Client: What is the starting design, and how does it sit on its target?

Consultant: It is an antibody Fv against a glutaredoxin domain-containing protein from an unclassified Caudoviricetes virus. Every structure and binding effect we discuss is computed rather than measured.

Client: The target sequence is: MIQIYGIDDCRWCEKTKVLLDTAGKEYSYTQIEDANKQAFMDGFQLVYPDSPRTFPRVTVVVQDPEKFEPVVKLIGGFDEILEEVLHERV

The starting Fv is: VH: EVQLVESGGGLVQPGRSLKLSCLASGSTFIFLETKWIRQAPGKGLEWVASISLTGSKSYYADTVKGRFTISRDNARNTLYLQMTSLRSEDTALYYCAAAGFDDDGGAFEFWGPGTVVTVSS VL: EIVLTQSPTTMAASPGEKVTLNCLASSSVSYITWYQQKSGASPKLWIYGTSNLASGVPNRFSGSGSGTSYSLAISSMEAEDVATYYCLHDEYIKSFTFGAGTKLELK

Predicted complex (target, then binder):
Amino acid sequence: MIQIYGIDDCRWCEKTKVLLDTAGKEYSYTQIEDANKQAFMDGFQLVYPDSPRTFPRVTVVVQDPEKFEPVVKLIGGFDEILEEVLHERV
Amino acid sequence: EVQLVESGGGLVQPGRSLKLSCLASGSTFIFLETKWIRQAPGKGLEWVASISLTGSKSYYADTVKGRFTISRDNARNTLYLQMTSLRSEDTALYYCAAAGFDDDGGAFEFWGPGTVVTVSS
Amino acid sequence: EIVLTQSPTTMAASPGEKVTLNCLASSSVSYITWYQQKSGASPKLWIYGTSNLASGVPNRFSGSGSGTSYSLAISSMEAEDVATYYCLHDEYIKSFTFGAGTKLELK
């Protein structure tokens, strides 16, 4: 399951949704309200310390063969998910 | 190569309606950020309306708000402008403009030749 | 709402002269885009992101500025540069504001 975190009136957030829709990929979209952006990014960076504080943020649930459980992987923003779609890794 | 062709312009009386079309080719249309821009005779460029790639949100210049409706049909590669309650000050050449999927804001490199709307009493 | 004021309204320059066209924003913006329009033609993207030349734009053109003050410059005027130049501010989907234009003529 692909998860997009976005904000209102965001060019790259919409392009990310259009990319995934066109590629036939299922995803969930969560819009972060302006008042919550800083708190969201503080929490996001606790899990992903090296992530930029930019939108969109895209994650995917993958199977980890070593853990025998699904894990959530950070993909990145638009450029990173575009790369994953083009190389059929998602 | 992206090509845009506007149509639907004409001579109409004030208070009437027109629907403009812009047919896009040379790229997948849903990837094109599109706008309507107009230019009155001898005057500068004026933004009219914008629409999101999916068509879910639209925005308008104050001069046309409530009278004009922008829409897009991504299956038919066409952008529309429904104009109602036309006024003489709506007389202009109406351009369809587009930016590529990778382009930054304001980088509208594709323009049609425009379609003329004349509103005359 | 951002208002862009272009100056001068009209400018004439001789071949070889330096030309500077100004665009003043009513409040700070992150970047300005420039379009060239020749008489009877559709506008052409000329400079984007304040300082990047669009494809096919001669190197004698440059863009600069920050905050509220932006400019387009031509290091050496040529006859083919006769056109009207518009600056633009884009605030994704919500706002797309043109200046009134500067008409550049050959002296």

Consultant: Numbering runs sequentially along each chain, not by an antibody scheme. Heavy-chain CDR-H1, CDR-H2 and CDR-H3 lie against a helical stretch of the target that includes Glu14, Lys15 and Val18. CDR-H2 and light-chain CDR-L3 also reach the target's loop at Asp8 to Cys10, and both chains meet its Arg11.

Client: Is light-chain Y92V, in CDR-L3, predicted to strengthen or weaken binding?

Consultant: Predicted to weaken it greatly. Tyr92 rests against target Asp9, Cys10 and Arg11 and hydrogen-bonds to Glu14. With valine, no reliable complex emerges, perhaps because it is too short to span that surface.

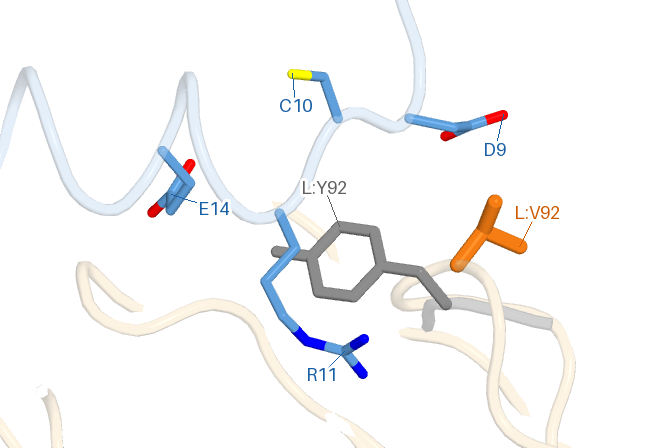
Light-chain Y92V by target Asp9, Cys10, Arg11 and Glu14, with the old side chain gray, the new one orange and target residues blue. Only one of the repeated predictions is pictured each time, with dashes for its possible hydrogen bonds; the text goes by what most predictions agree on, which may be fewer bonds.

Client: Would you label light-chain Y92L a gain, a loss or neutral?

Consultant: A large predicted loss, again without a trustworthy placement. Leucine is longer than valine, but neither offers a flat ring or a hydroxyl, so hydrophobicity alone seems insufficient.

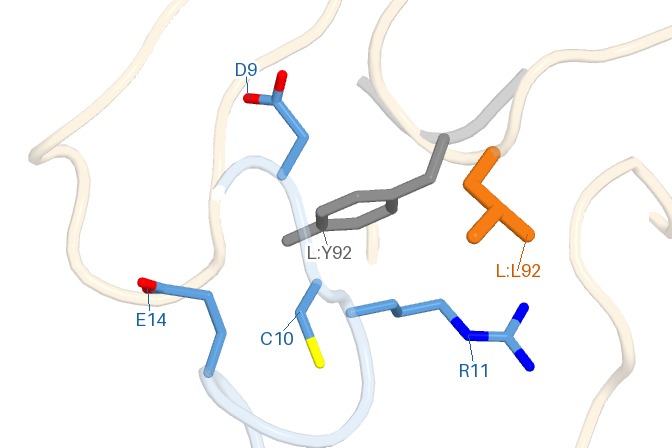
Light-chain Y92L by target Asp9, Cys10, Arg11 and Glu14.

Client: How does heavy-chain D104S, in CDR-H3, compare with the baseline?

Consultant: It probably matches it. Asp104 only grazes target Arg11 and Trp12, and serine makes no lasting contact, so there seems little to lose.

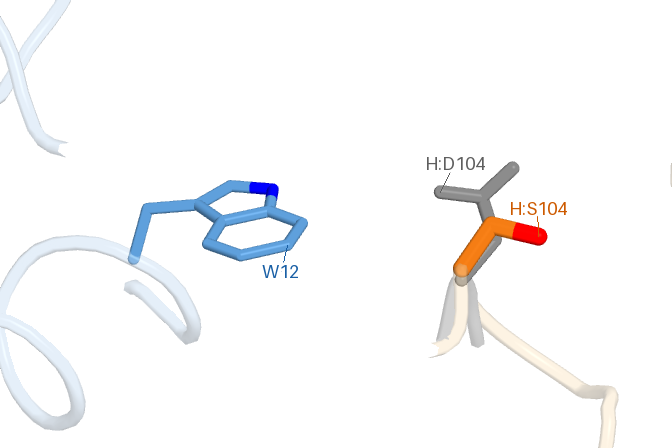
Heavy-chain D104S near target Trp12.

Client: What is the expected outcome of light-chain D90N, in CDR-L3?

Consultant: Probably diminished binding. Asp90 forms a salt bridge with target Arg11. Asparagine keeps the shape without the charge, and the docking becomes uncertain, suggesting that the charge matters.

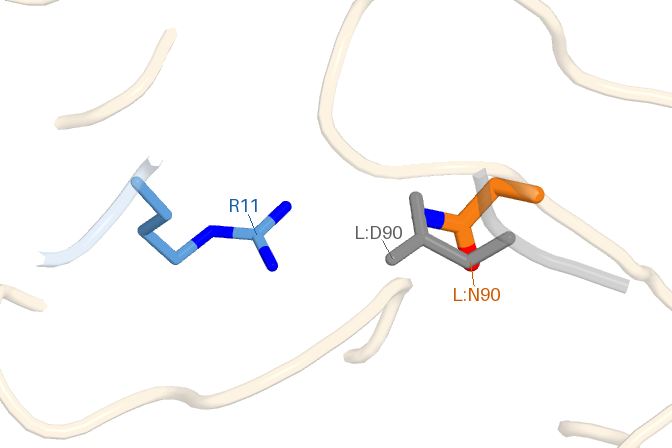
Light-chain D90N by target Arg11.

Client: Should light-chain K94R, in the same loop, strengthen or weaken binding?

Consultant: It is predicted to strengthen it, and becomes the baseline. Both side chains lie against target Asp9 and form a salt bridge with it, so the contacts don't explain the gain.

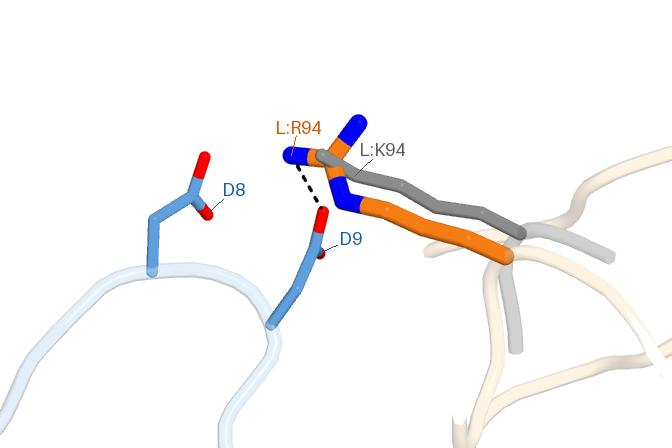
Light-chain K94R by target Asp8 and Asp9.

Client: Is heavy-chain K57P, in CDR-H2, a gain, a loss or neutral?

Consultant: A predicted loss. Lys57 pairs with target Asp8 and Asp9, while proline holds on to nothing. Heavy-chain Asp104 gains a backbone hydrogen bond to Arg11, but heavy-chain Leu53, Tyr59 and Phe101 each shed a contact. Both the missing charge and proline's constrained backbone may contribute.

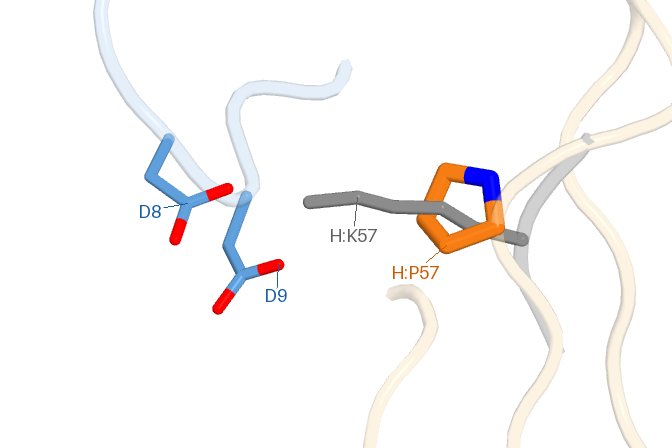
Heavy-chain K57P by target Asp8 and Asp9.

Client: How do you rate heavy-chain T54R, also in CDR-H2, against the baseline?

Consultant: It probably outperforms it, and we carry it forward. Arginine keeps threonine's backbone hydrogen bond to target Glu14, adds salt bridges with Glu14 and Asp21, and lies along Lys17 and Val18. Heavy-chain Ser52 also settles against Glu14. These additions apparently outweigh the like charge of Lys17 and the loss of light-chain Tyr92's hydrogen bond to Glu14.

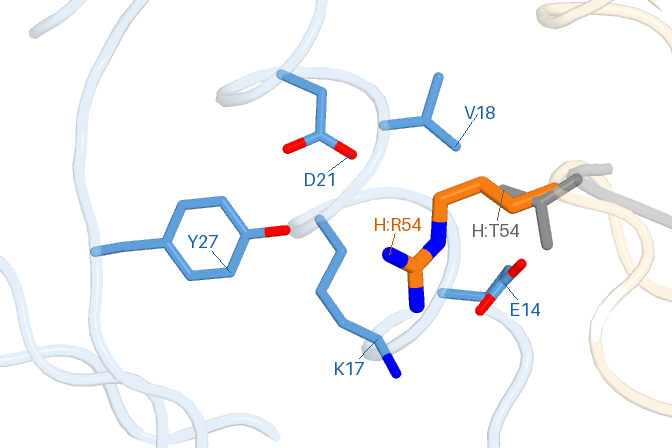
Heavy-chain T54R by target Glu14, Lys17, Val18 and Asp21.

Client: What should we expect from heavy-chain D103E, in CDR-H3?

Consultant: Probably weaker binding. Asp103 has a backbone hydrogen bond with target Lys15, which glutamate fails to keep. Heavy-chain Phe101 also loses its bond to Lys15 and its packing on Val18 and Phe78. Despite new contacts with target Arg11 and Thr22, the longer side chain seems to unseat the loop.

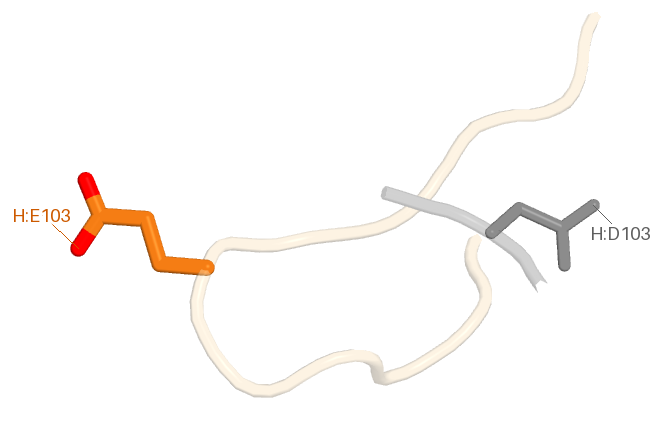
Heavy-chain D103E, with the old binder laid onto the new pose and no target residue close enough to draw.

Client: Is heavy-chain L53Y, in CDR-H2, predicted to tighten or loosen binding?

Consultant: Predicted to loosen it sharply. Leu53 nestles among target Glu14, Lys15 and Val18, with a backbone hydrogen bond to Glu14. Tyrosine yields no dependable complex, plausibly because its ring is too bulky there.

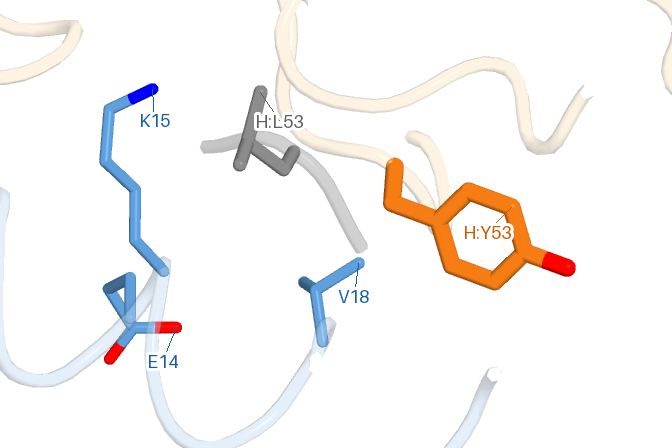
Heavy-chain L53Y by target Glu14, Lys15 and Val18.

Client: On the present baseline, is heavy-chain D104S a gain, a loss or neutral?

Consultant: Neutral in the prediction, as before. Asp104 now has a backbone hydrogen bond to target Arg11, whereas serine just brushes Arg11 and Trp12. That bond appears dispensable.

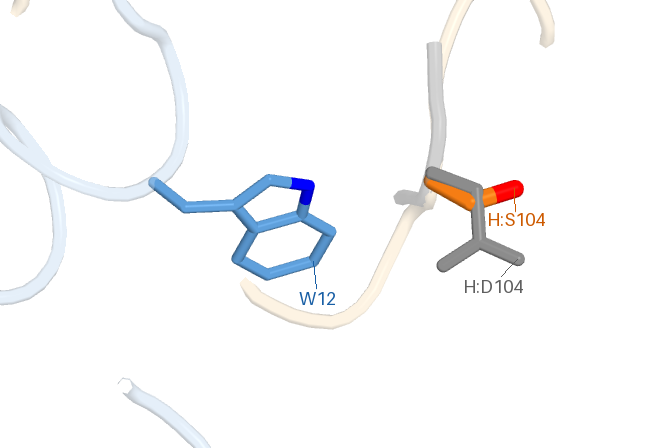
Heavy-chain D104S near target Trp12, on the updated baseline.

Client: How does heavy-chain R54F measure up against the baseline?

Consultant: It probably falls far short, with no convincing bound arrangement. Phenylalanine cannot replace arginine's salt bridges to target Glu14 and Asp21, and a large nonpolar ring likely suits this charged patch poorly.

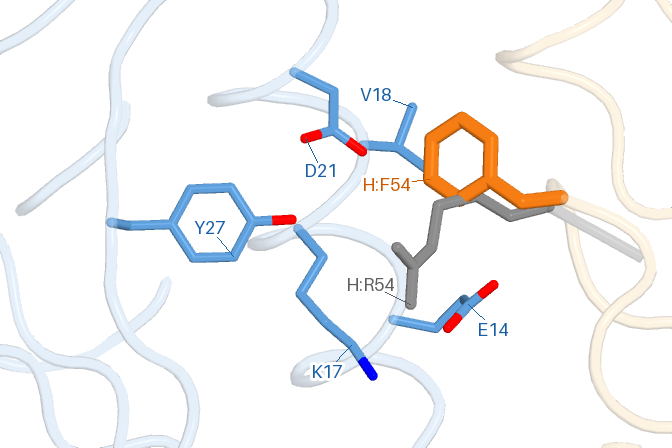
Heavy-chain R54F laid onto the earlier design's pose, by target Glu14, Lys17, Val18 and Asp21.

Client: What outcome is expected for light-chain R94E?

Consultant: Probably unchanged binding, so arginine stays. Arg94 bridges to target Asp8 and Asp9 in this baseline. Glutamate loses both bridges and brings a like charge near Asp9, yet still packs against it. The contacts don't account for this tolerance, which cautions against crediting arginine's earlier gain to charge.

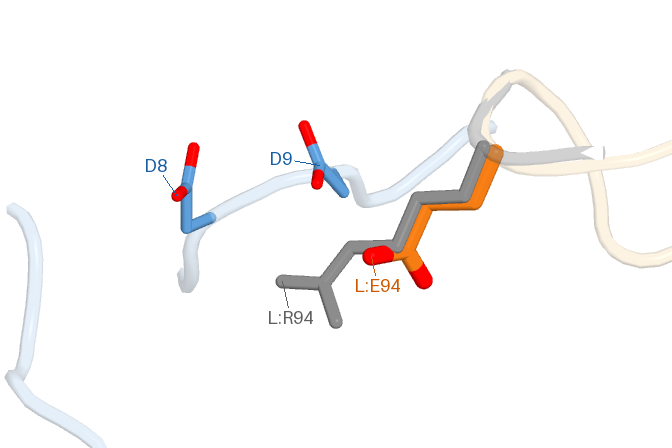
Light-chain R94E by target Asp8 and Asp9.

Client: Would heavy-chain R54Q strengthen or weaken binding?

Consultant: It is predicted to weaken it greatly. Glutamine retains the backbone bond to target Glu14 and the packing on Val18, and hydrogen-bonds to Asp21. But both salt bridges and the Lys17 packing disappear, as does heavy-chain Ser52's contact with Glu14. Arginine's charge and reach together seem to set it apart from threonine, phenylalanine and glutamine.

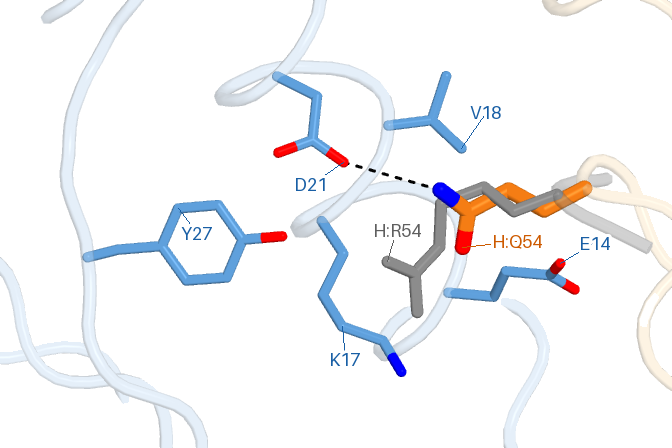
Heavy-chain R54Q by target Glu14, Lys17, Val18 and Asp21.

Client: Which label fits heavy-chain S52N, in CDR-H2: gain, loss or neutral?

Consultant: A predicted gain, making it the new baseline. Ser52 by now only rests against target Glu14, while asparagine adds a hydrogen bond, which may explain the improvement. Heavy-chain Arg54 loses its bridge to Asp21, so that pairing looks optional.

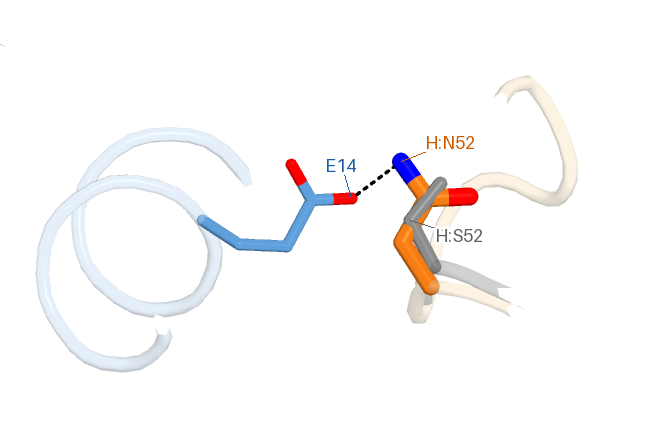
Heavy-chain S52N by target Glu14.

Client: How does heavy-chain F101Y, in CDR-H3, fare against the baseline?

Consultant: It probably underperforms it. Phe101 packs against target Lys15, Val18, Leu19 and Phe78. Tyrosine keeps the backbone bond to Lys15 and adds hydrogen bonds to the backbone of Lys15 and Leu19, but gives up packing on Val18 and Leu19. This largely hydrophobic site seems to value close packing over a hydroxyl.

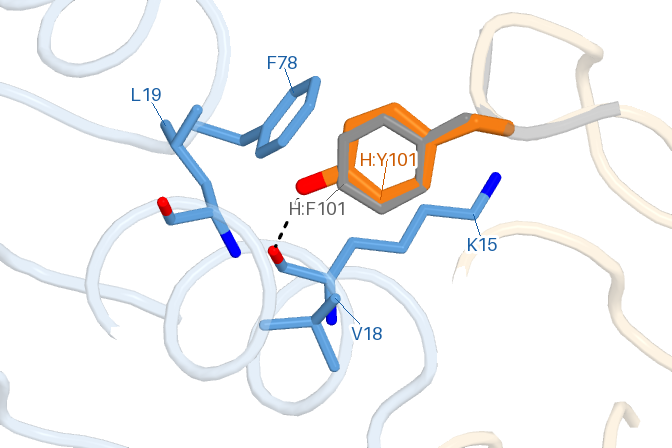
Heavy-chain F101Y by target Lys15, Val18, Leu19 and Phe78.

Client: What is the expected effect of light-chain D90T?

Consultant: Probably reduced binding. The salt bridge to target Arg11 goes and threonine finds no stable partner, although heavy-chain Asp104 now leans on Trp12. As with asparagine, the missing negative charge is the likely cause.

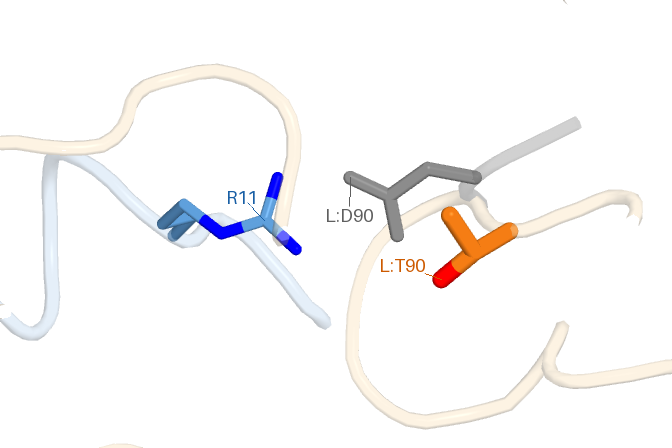
Light-chain D90T by target Arg11.

Client: Is heavy-chain F31K, in CDR-H1, predicted to help or hurt binding?

Consultant: Predicted to hurt it severely. Phe31 covers target Val18 and Thr22, and with lysine the Fv finds no clear placement. A flexible, charged side chain is presumably a poor cover for that surface.

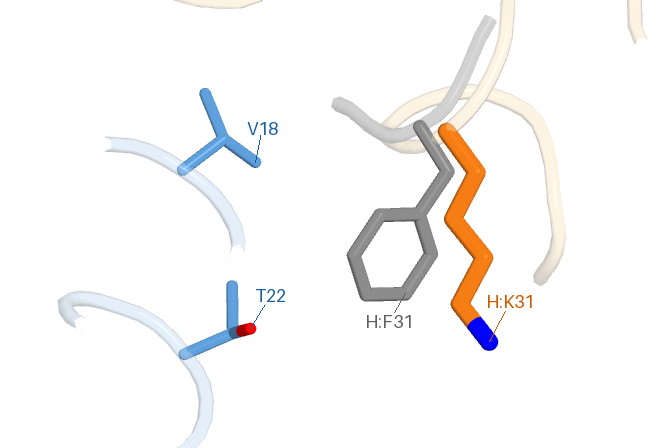
Heavy-chain F31K laid onto the earlier design's pose, by target Val18 and Thr22.

Client: Which design comes out best overall?

Consultant: The one with light-chain K94R and heavy-chain T54R and S52N. It is predicted to bind far better than the start, with moderate confidence in the modelled interface.

Its sequence is: VH: EVQLVESGGGLVQPGRSLKLSCLASGSTFIFLETKWIRQAPGKGLEWVASINLRGSKSYYADTVKGRFTISRDNARNTLYLQMTSLRSEDTALYYCAAAGFDDDGGAFEFWGPGTVVTVSS VL: EIVLTQSPTTMAASPGEKVTLNCLASSSVSYITWYQQKSGASPKLWIYGTSNLASGVPNRFSGSGSGTSYSLAISSMEAEDVATYYCLHDEYIRSFTFGAGTKLELK

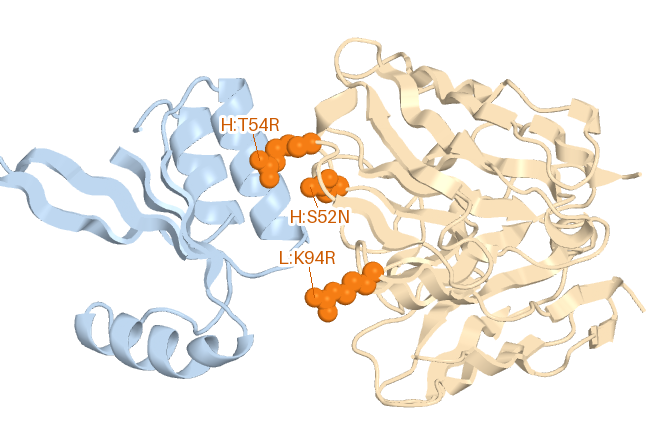
The whole final complex, with the target pale blue, the binder pale orange and the side chains that differ from the start as orange spheres.

Client: So what does this target want from a binder?

Consultant: The predictions favor nonpolar packing around target Val18, from heavy-chain Phe31, Leu53 and Phe101, with charged and polar partners alongside. Target Glu14 prefers heavy-chain Arg54 and the amide of Asn52. Target Arg11 wants the acid of light-chain Asp90, and the neighboring loop suits the ring of light-chain Tyr92 and the positive charge of heavy-chain Lys57. Heavy-chain Asp103 appears to help seat CDR-H3 at target Lys15.

They disfavor aliphatic replacements for light-chain Tyr92 and uncharged ones for light-chain Asp90. In the heavy chain, avoid lysine at 31, tyrosine at 53 or 101, phenylalanine or glutamine at 54, proline at 57 and glutamate at 103. There is more freedom at heavy-chain 104, which accepts serine, and at light-chain 94, where arginine beats lysine but glutamate does about as well as arginine.